The target is a DUF2642 domain-containing protein from Paenibacillaceae, possibly one domain of a longer chain. Its binding site spans a helix, neighbouring loops and exposed strands, and the binder is a nanobody. Every structure and binding outcome here comes from computation, not experiment.

Target sequence: MPVENYQECIPVQAIKFEGMEPTHIQEIVGFVGLPISIDYTPSGLKLRVIRNALDVLVANVGEFIVKNTEGKLFVMTQAAFEARYTKVTA

Starting nanobody: EVQLLESGGGEVQPGGSLRLSCAASGFTLSDYVHSWYRQAPGKQREWVSTINREGGTYYAESVKGRFTISRDNAKNTLYLQMSSLRAEDTAVYYCAKWNHLTISPGTRLDDLAYWGQGTLVTVKP

Predicted structure:
Amino acid sequence: MPVENYQECIPVQAIKFEGMEPTHIQEIVGFVGLPISIDYTPSGLKLRVIRNALDVLVANVGEFIVKNTEGKLFVMTQAAFEARYTKVTA
Amino acid sequence: EVQLLESGGGEVQPGGSLRLSCAASGFTLSDYVHSWYRQAPGKQREWVSTINREGGTYYAESVKGRFTISRDNAKNTLYLQMSSLRAEDTAVYYCAKWNHLTISPGTRLDDLAYWGQGTLVTVKP
Repeated sequence: MPVENYQECIPVQAIKFEGMEPTHIQEIVGFVGLPISIDYTPSGLKLRVIRNALDVLVANVGEFIVKNTEGKLFVMTQAAFEARYTKVTA
Repeated sequence: EVQLLESGGGEVQPGGSLRLSCAASGFTLSDYVHSWYRQAPGKQREWVSTINREGGTYYAESVKGRFTISRDNAKNTLYLQMSSLRAEDTAVYYCAKWNHLTISPGTRLDDLAYWGQGTLVTVKP
């Protein structure tokens, strides 16, 4: 039997941080279920998801905030996200 | 009473320029973060640009290099200089004052920002 390629499908939910629009920000807050803050830095606009004093996620504009099936949150660049995940049409 | 009044919208040919103004009253403009937004028919409101309290400027990728946000503190007025306009820039443009930059679950939309009434920009096809 020839060697065949197999791939694990890993479902996630995600939202892309697109900028400082209040409805969008409210959607992000609802998605993560945690406080956020908006920081204006010399390197750009940043969104922080505050899990606790020692555990803050940072997203730049254009990055994805991702939630796995266990409810764990993490941040990915657009390139990394699109390389790993495909939108599920349902 | 807090007020934001946009003006300067109108019709323009592709490649043209417009300067939008947002006159603020009831507060000192430089004490807050301000943004421009736009909403095309049938689309969600889109962030365009932000100026922070220190004068730092931030832009959506779709307008970077074409639009410039600025303010005149003596006139208490926010501006958006738009150039190289395209059909996709057609929208109602809004200015806003941000009330808070830390947002918790359950924060009401009305508590995040105060909005102007908007000014229409039409870029002919």

In the starting model, the nanobody's third binding loop, CDR3, lies along a target strand, where its Leu101 and Ile103 make backbone hydrogen bonds with target Ile38 and Ile36. Binder Val33, Thr50, Asn52 and Tyr58 surround target Tyr40, while binder Tyr37, Trp98, Leu109, Leu112 and Trp115 gather around target Pro22. Each mutant is compared with the parent sequence, meaning the best design so far.

## Mutant 1: positions 100 and 104

Introduced into CDR3, histidine 100 to serine and serine 104 to glycine produce no net change in predicted binding. Position 100 has no steady target contact in either form, and position 104 only grazes target Val29 and Pro35, so there is probably little to lose. Binder Arg45 gains a salt bridge to target Glu21, but the parent sequence stays.

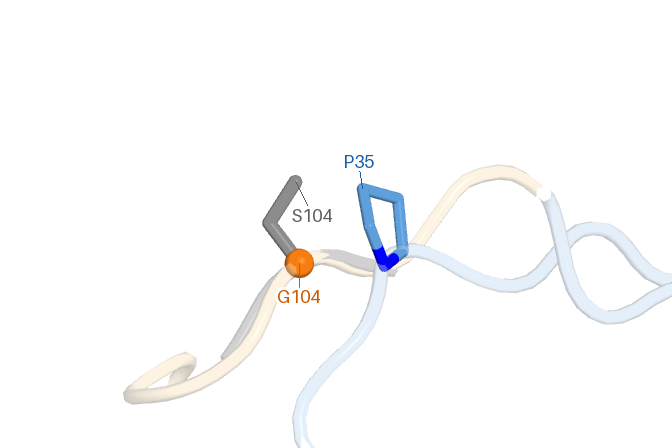
Serine 104 to glycine near target Pro35, with the old side chain gray, the new one orange and target residues blue. Throughout, dashed lines are the polar contacts of just the one model drawn; the text goes by what most predictions agree on, which may be fewer bonds.

## Mutant 2: positions 102 and 105

Threonine 102 to valine with proline 105 to tyrosine shows a large loss in predicted affinity. Binder Thr102 only brushes the target strand, whereas Pro105 nestles against target Val29, Gly33, Leu34 and Pro35. Tyrosine may be too bulky there, but the mutant cannot be placed reliably, and either mutation could be responsible.

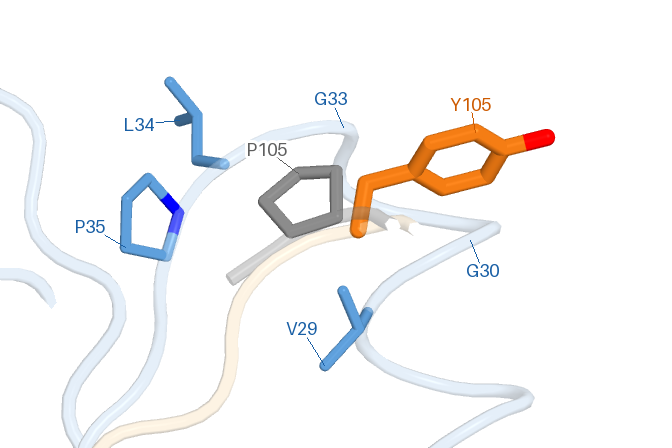
Proline 105 to tyrosine beside target Val29, Gly33, Leu34 and Pro35.

## Mutant 3: positions 105 and 107

Proline 105 to leucine with threonine 107 to isoleucine seems to diminish modelled affinity. No dependable binding arrangement emerges. Binder Thr107 hydrogen-bonds to target Gln26 through its backbone, which isoleucine could also do, so the lost proline ring is a plausible, though unisolated, cause.

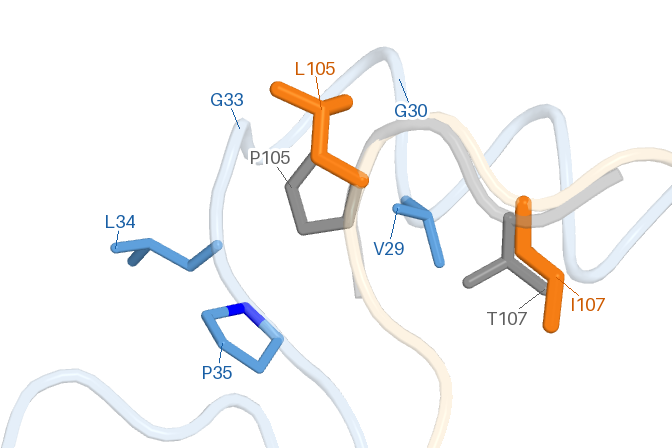
Proline 105 to leucine and threonine 107 to isoleucine, with target Val29, Gly33 and Pro35.

## Mutant 4: positions 56 and 113

Together, glycine 56 to threonine and alanine 113 to phenylalanine produce a loss in predicted binding. In the parent sequence, Gly56 in CDR2 has no stable target contact and Ala113 only skims target Pro22. The mutant's placement is uncertain, and these contacts do not explain the loss.

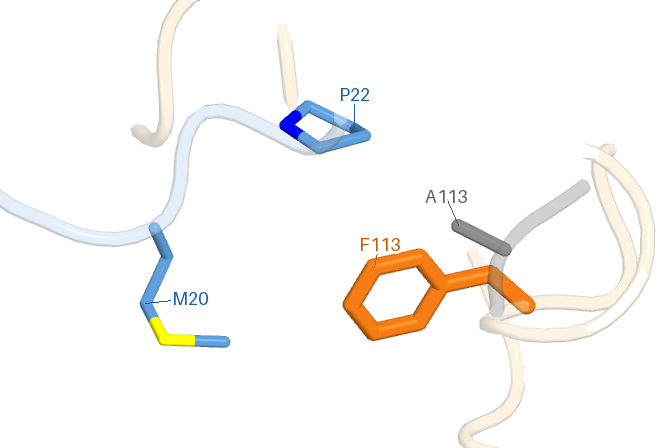
Alanine 113 to phenylalanine near target Met20 and Pro22.

## Mutant 5: position 104

Serine 104 to phenylalanine shows a gain in predicted affinity. Where serine hardly reaches the target, phenylalanine rests on target Pro35. Aromatic faces pair well with proline rings, which probably explains the benefit. Binder Thr50, Tyr58 and Trp98 also gain contacts with target Met20, Leu45 and Ile25, respectively. This mutant becomes the parent sequence.

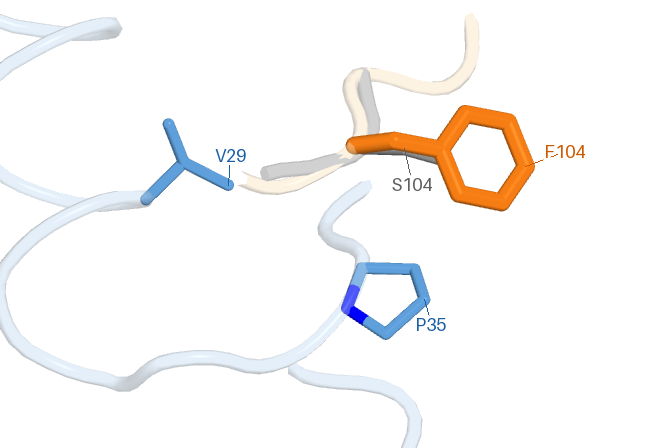
Serine 104 to phenylalanine beside target Val29 and Pro35.

## Mutant 6: positions 58 and 112

Tyrosine 58 to aspartate with leucine 112 to aspartate appears to lower computed affinity. The nanobody shifts, and its residue 58 leaves target Tyr40, Thr41, Gly44 and Leu45 for Gly19 and Met20. Binder Asp112 loses the contact leucine makes with target Gln26, and binder Glu54 ends up near the like-charged target Asp39. Small charged groups seem poor replacements for these packing side chains.

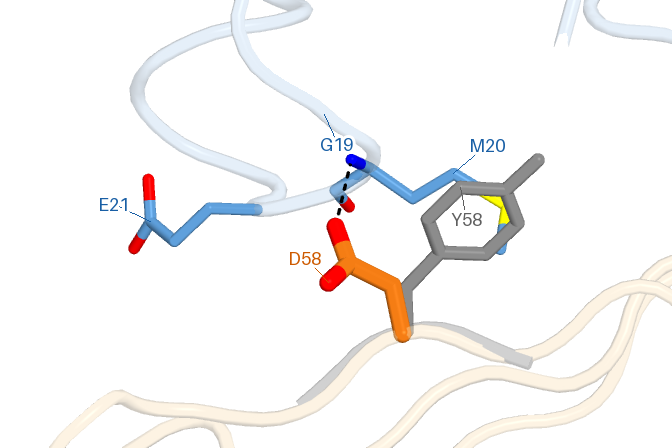
Tyrosine 58 to aspartate near target Gly19, Met20 and Glu21, with the old binder overlaid on the new pose.

## Mutant 7: position 104

Introduced into the parent sequence, phenylalanine 104 to glycine produces a large loss in predicted binding. The ring covering target Pro35 is gone, and no convincing complex forms. Glycine may also loosen the loop. However, it is tolerated in mutant 1, alongside Ser100, so the lost contact does not fully explain the size of this drop.

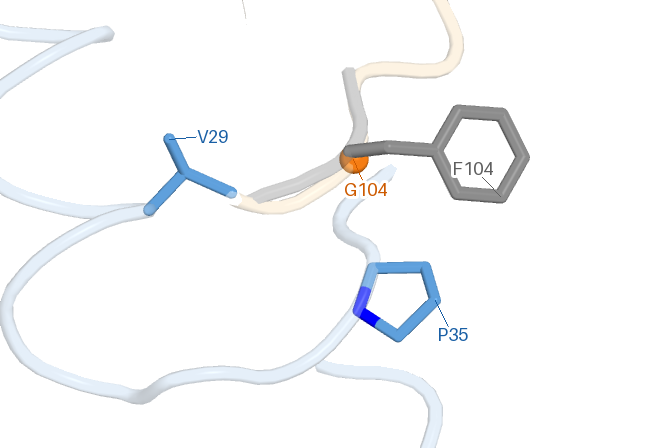
Phenylalanine 104 to glycine beside target Val29 and Pro35.

## Mutant 8: positions 98 and 104

Tryptophan 98 to valine with phenylalanine 104 to tryptophan shows a loss in modelled affinity. Binder Trp98 spans target Met20, Glu21, Pro22 and Ile25, whereas valine merely grazes target Tyr40. Binder Trp104 still sits on target Pro35, making the smaller residue at 98 the likelier cause.

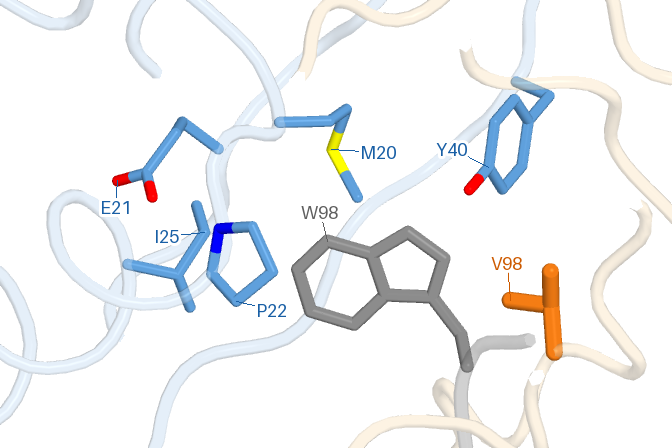
Tryptophan 98 to valine among target Met20, Glu21, Pro22, Ile25 and Tyr40.

## Mutant 9: positions 33 and 113

Valine 33 to phenylalanine with alanine 113 to phenylalanine seems to diminish predicted affinity. In CDR1, Val33 fits against target Tyr40, but the larger ring makes only glancing contact with target Ile38 and Tyr40. Binder residue 113 stays against target Pro22. Extra bulk at 33 may fit poorly, though its effect is not isolated.

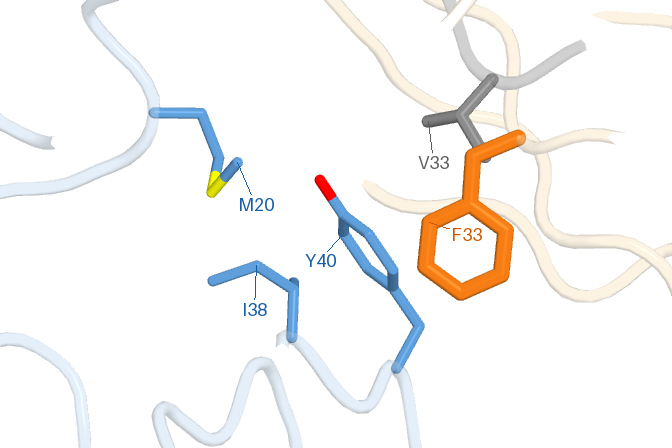
Valine 33 to phenylalanine near target Met20, Ile38 and Tyr40.

## Mutant 10: position 112

On its own, leucine 112 to aspartate produces a large loss in predicted binding. The leucine lies against target Gln26 on the helix, and the mutant has no reliable placement. Burying a carboxylate there is probably costly. The contacts do not explain why mutant 6, which includes this mutation, suffers less.

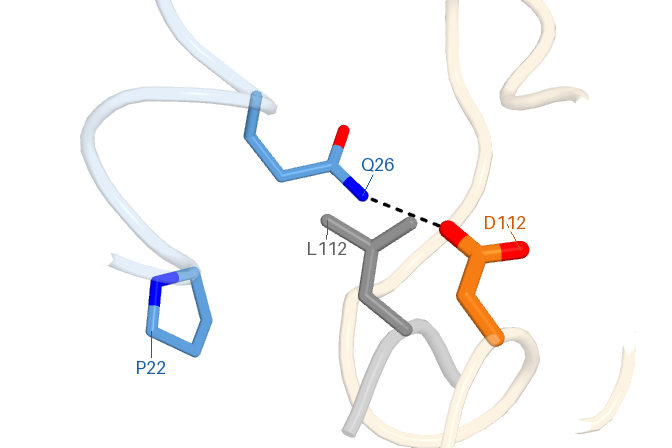
Leucine 112 to aspartate near target Pro22 and Gln26.

## Mutant 11: positions 104 and 113

Phenylalanine 104 to tyrosine with alanine 113 to phenylalanine shows a gain in computed affinity. Binder Tyr104 keeps a ring on target Pro35, while Phe113 reaches target Met20 as well as Pro22. Target Tyr40 trades its contact with binder Val33 for packing and a hydrogen bond with binder Trp47. Neither mutation can take sole credit, and both enter the parent sequence.

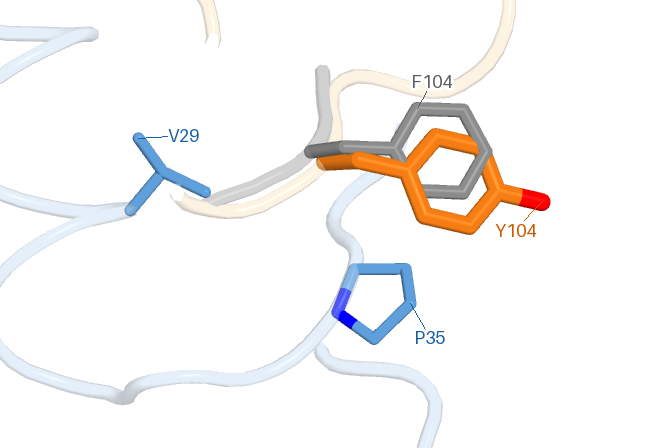
Phenylalanine 104 to tyrosine beside target Val29 and Pro35.

## Mutant 12: positions 100 and 104

Histidine 100 to proline with tyrosine 104 to arginine appears to cut predicted affinity sharply. The complex cannot be modelled with confidence. Arginine removes the aromatic partner of target Pro35, and although binder His100 has no lasting target contact, proline there could distort the adjacent strand pairing.

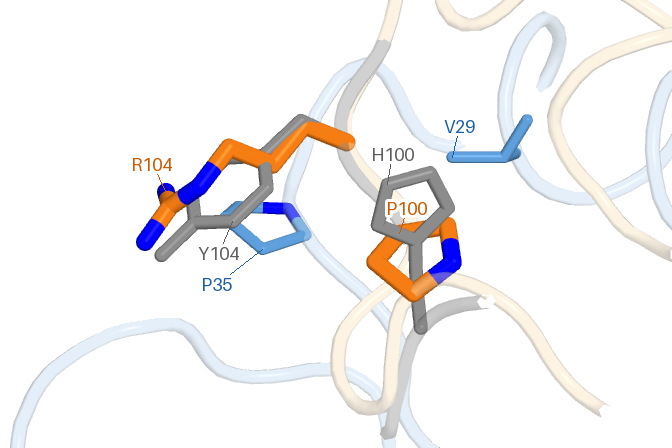
Tyrosine 104 to arginine and histidine 100 to proline, with target Val29 and Pro35.

## Mutant 13: positions 98 and 108

Introduced together, tryptophan 98 to isoleucine and arginine 108 to glutamate produce a loss in predicted binding. In this parent sequence Trp98 contacts target Met20 and Tyr40, and isoleucine holds neither. Binder residue 108 only brushes target Gln26 either way. Losing the large ring again looks costly, though the charge reversal may contribute.

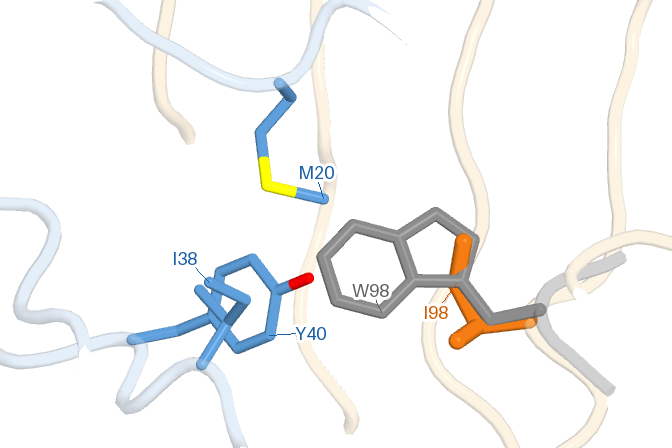
Tryptophan 98 to isoleucine near target Met20, Ile38 and Tyr40.

## Mutant 14: positions 58 and 102

Tyrosine 58 to serine with threonine 102 to methionine shows a large loss in modelled affinity. Binder Ser58 keeps contact with target Tyr40 but loses Thr41, and binder Trp47 loses its hydrogen bond to that tyrosine. Binder Met102 settles against target Ile50, which perhaps cannot offset the missing ring at 58.

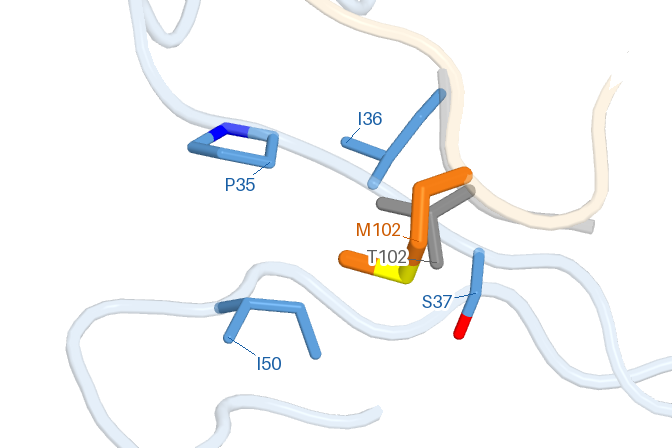
Threonine 102 to methionine near target Pro35, Ile36, Ser37 and Ile50.

## Mutant 15: positions 50 and 102

Threonine 50 to serine with threonine 102 to glutamine seems to diminish predicted affinity. Binder Ser50 adds a hydrogen bond to target Tyr40, and binder Gln102 leans on target Ile50. However, binder Pro105 and Leu112 lose contact with target Pro35 and Ile25, respectively, suggesting that the local gains cost packing elsewhere.

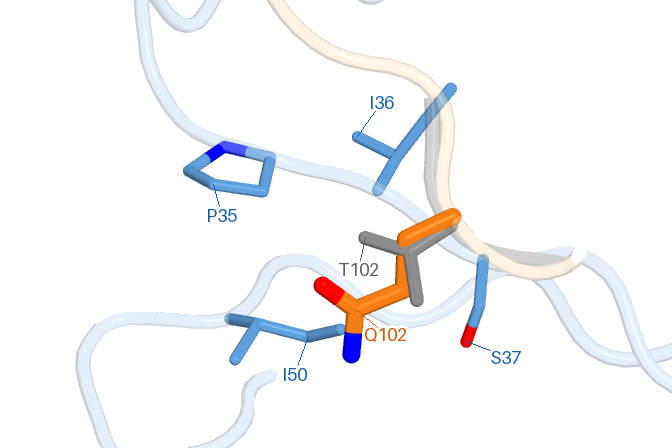
Threonine 102 to glutamine near target Pro35, Ile36, Ser37 and Ile50.

## Mutant 16: positions 108 and 113

Introduced into the parent sequence, arginine 108 to proline and phenylalanine 113 to alanine produce a gain in predicted binding. Binder Pro108, like arginine, scarcely meets target Gln26, so any benefit may lie in stiffening CDR3. Binder Ala113 gives up packing on target Met20 and Pro22, while binder Tyr37 regains target Met20 and Glu21, and binder Val33 regains target Tyr40. The two effects cannot be separated, and both mutations are carried forward.

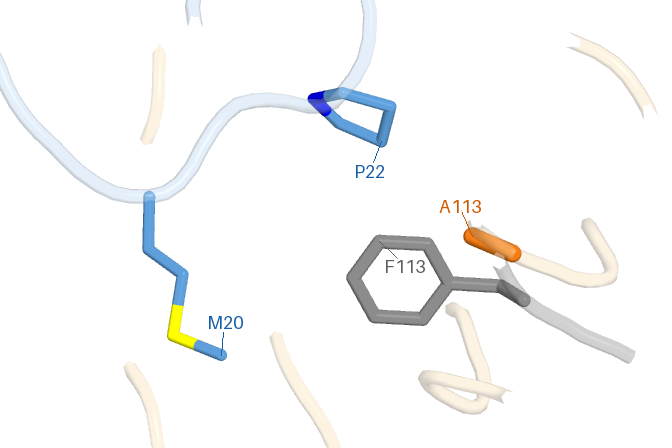
Phenylalanine 113 to alanine near target Met20 and Pro22.

## Mutant 17: position 58

Tyrosine 58 to phenylalanine shows essentially no change in computed affinity. The ring still lies against target Tyr40 and Gly44, though no longer Leu45, suggesting that the hydroxyl adds little. The parent sequence keeps tyrosine.

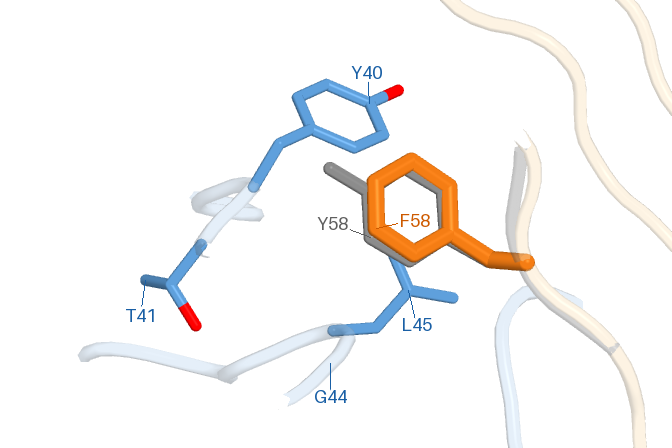
Tyrosine 58 to phenylalanine beside target Tyr40, Thr41, Gly44 and Leu45.

## Mutant 18: position 108

Proline 108 to glutamine seems to weaken predicted affinity. Both residues only skim target Gln26, yet binder Trp47 loses contact with target Gly19, Met20 and Leu45. This fits the idea that proline acts through loop shape, influencing how the whole nanobody sits.

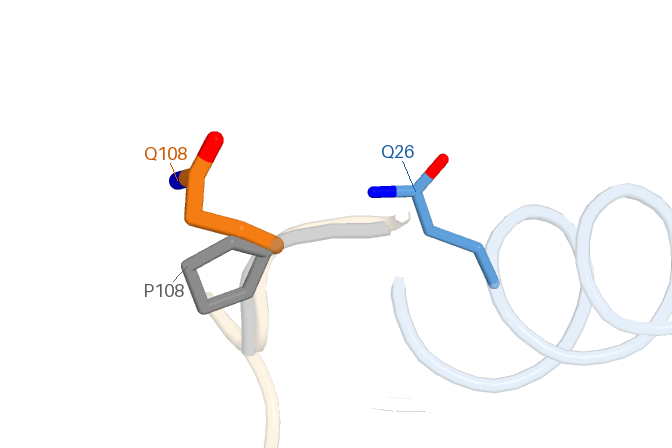
Proline 108 to glutamine near target Gln26.

## What the predictions favor

Mutant 16 is the best design overall, with a confidently modelled interface and far better predicted binding than the start. Its net mutations are serine 104 to tyrosine and arginine 108 to proline.

Final sequence: EVQLLESGGGEVQPGGSLRLSCAASGFTLSDYVHSWYRQAPGKQREWVSTINREGGTYYAESVKGRFTISRDNAKNTLYLQMSSLRAEDTAVYYCAKWNHLTIYPGTPLDDLAYWGQGTLVTVKP

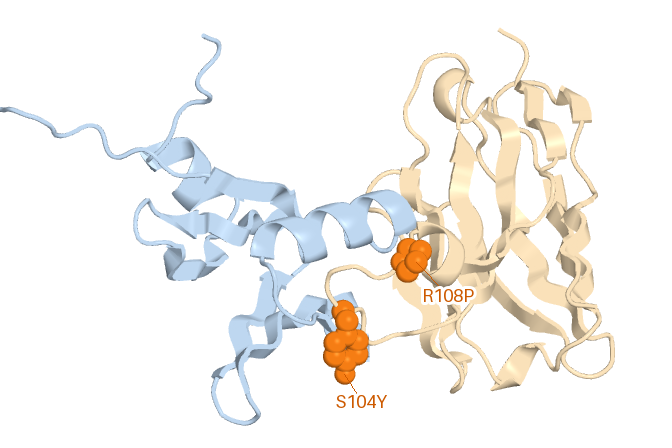
The whole final complex, with the target pale blue, the binder pale orange and side chains that differ from the start as orange spheres.

The predictions favor a CDR3 whose Leu101 and Ile103 pair with the target strand, followed by phenylalanine or tyrosine at 104 over target Pro35. They also favor proline at binder 105, against target Val29 and the adjoining loop, and at 108, probably for shape. Around target Met20, Pro22 and the helix, the preferred binder keeps Tyr37, a large Trp98 and a nonpolar Leu112. Around target Tyr40, it keeps a compact Val33 and an aromatic ring at 58.

The clearest binder mutations to avoid are aspartate at 112, glycine in place of the ring at 104, and glutamine in place of Pro108. Paired mutations argue more tentatively against shrinking 58 or 98, enlarging 33, lengthening 102 or replacing Pro105. Phenylalanine at 113 appears in both better and worse mutants, and the predictions suggest that alanine suffices there.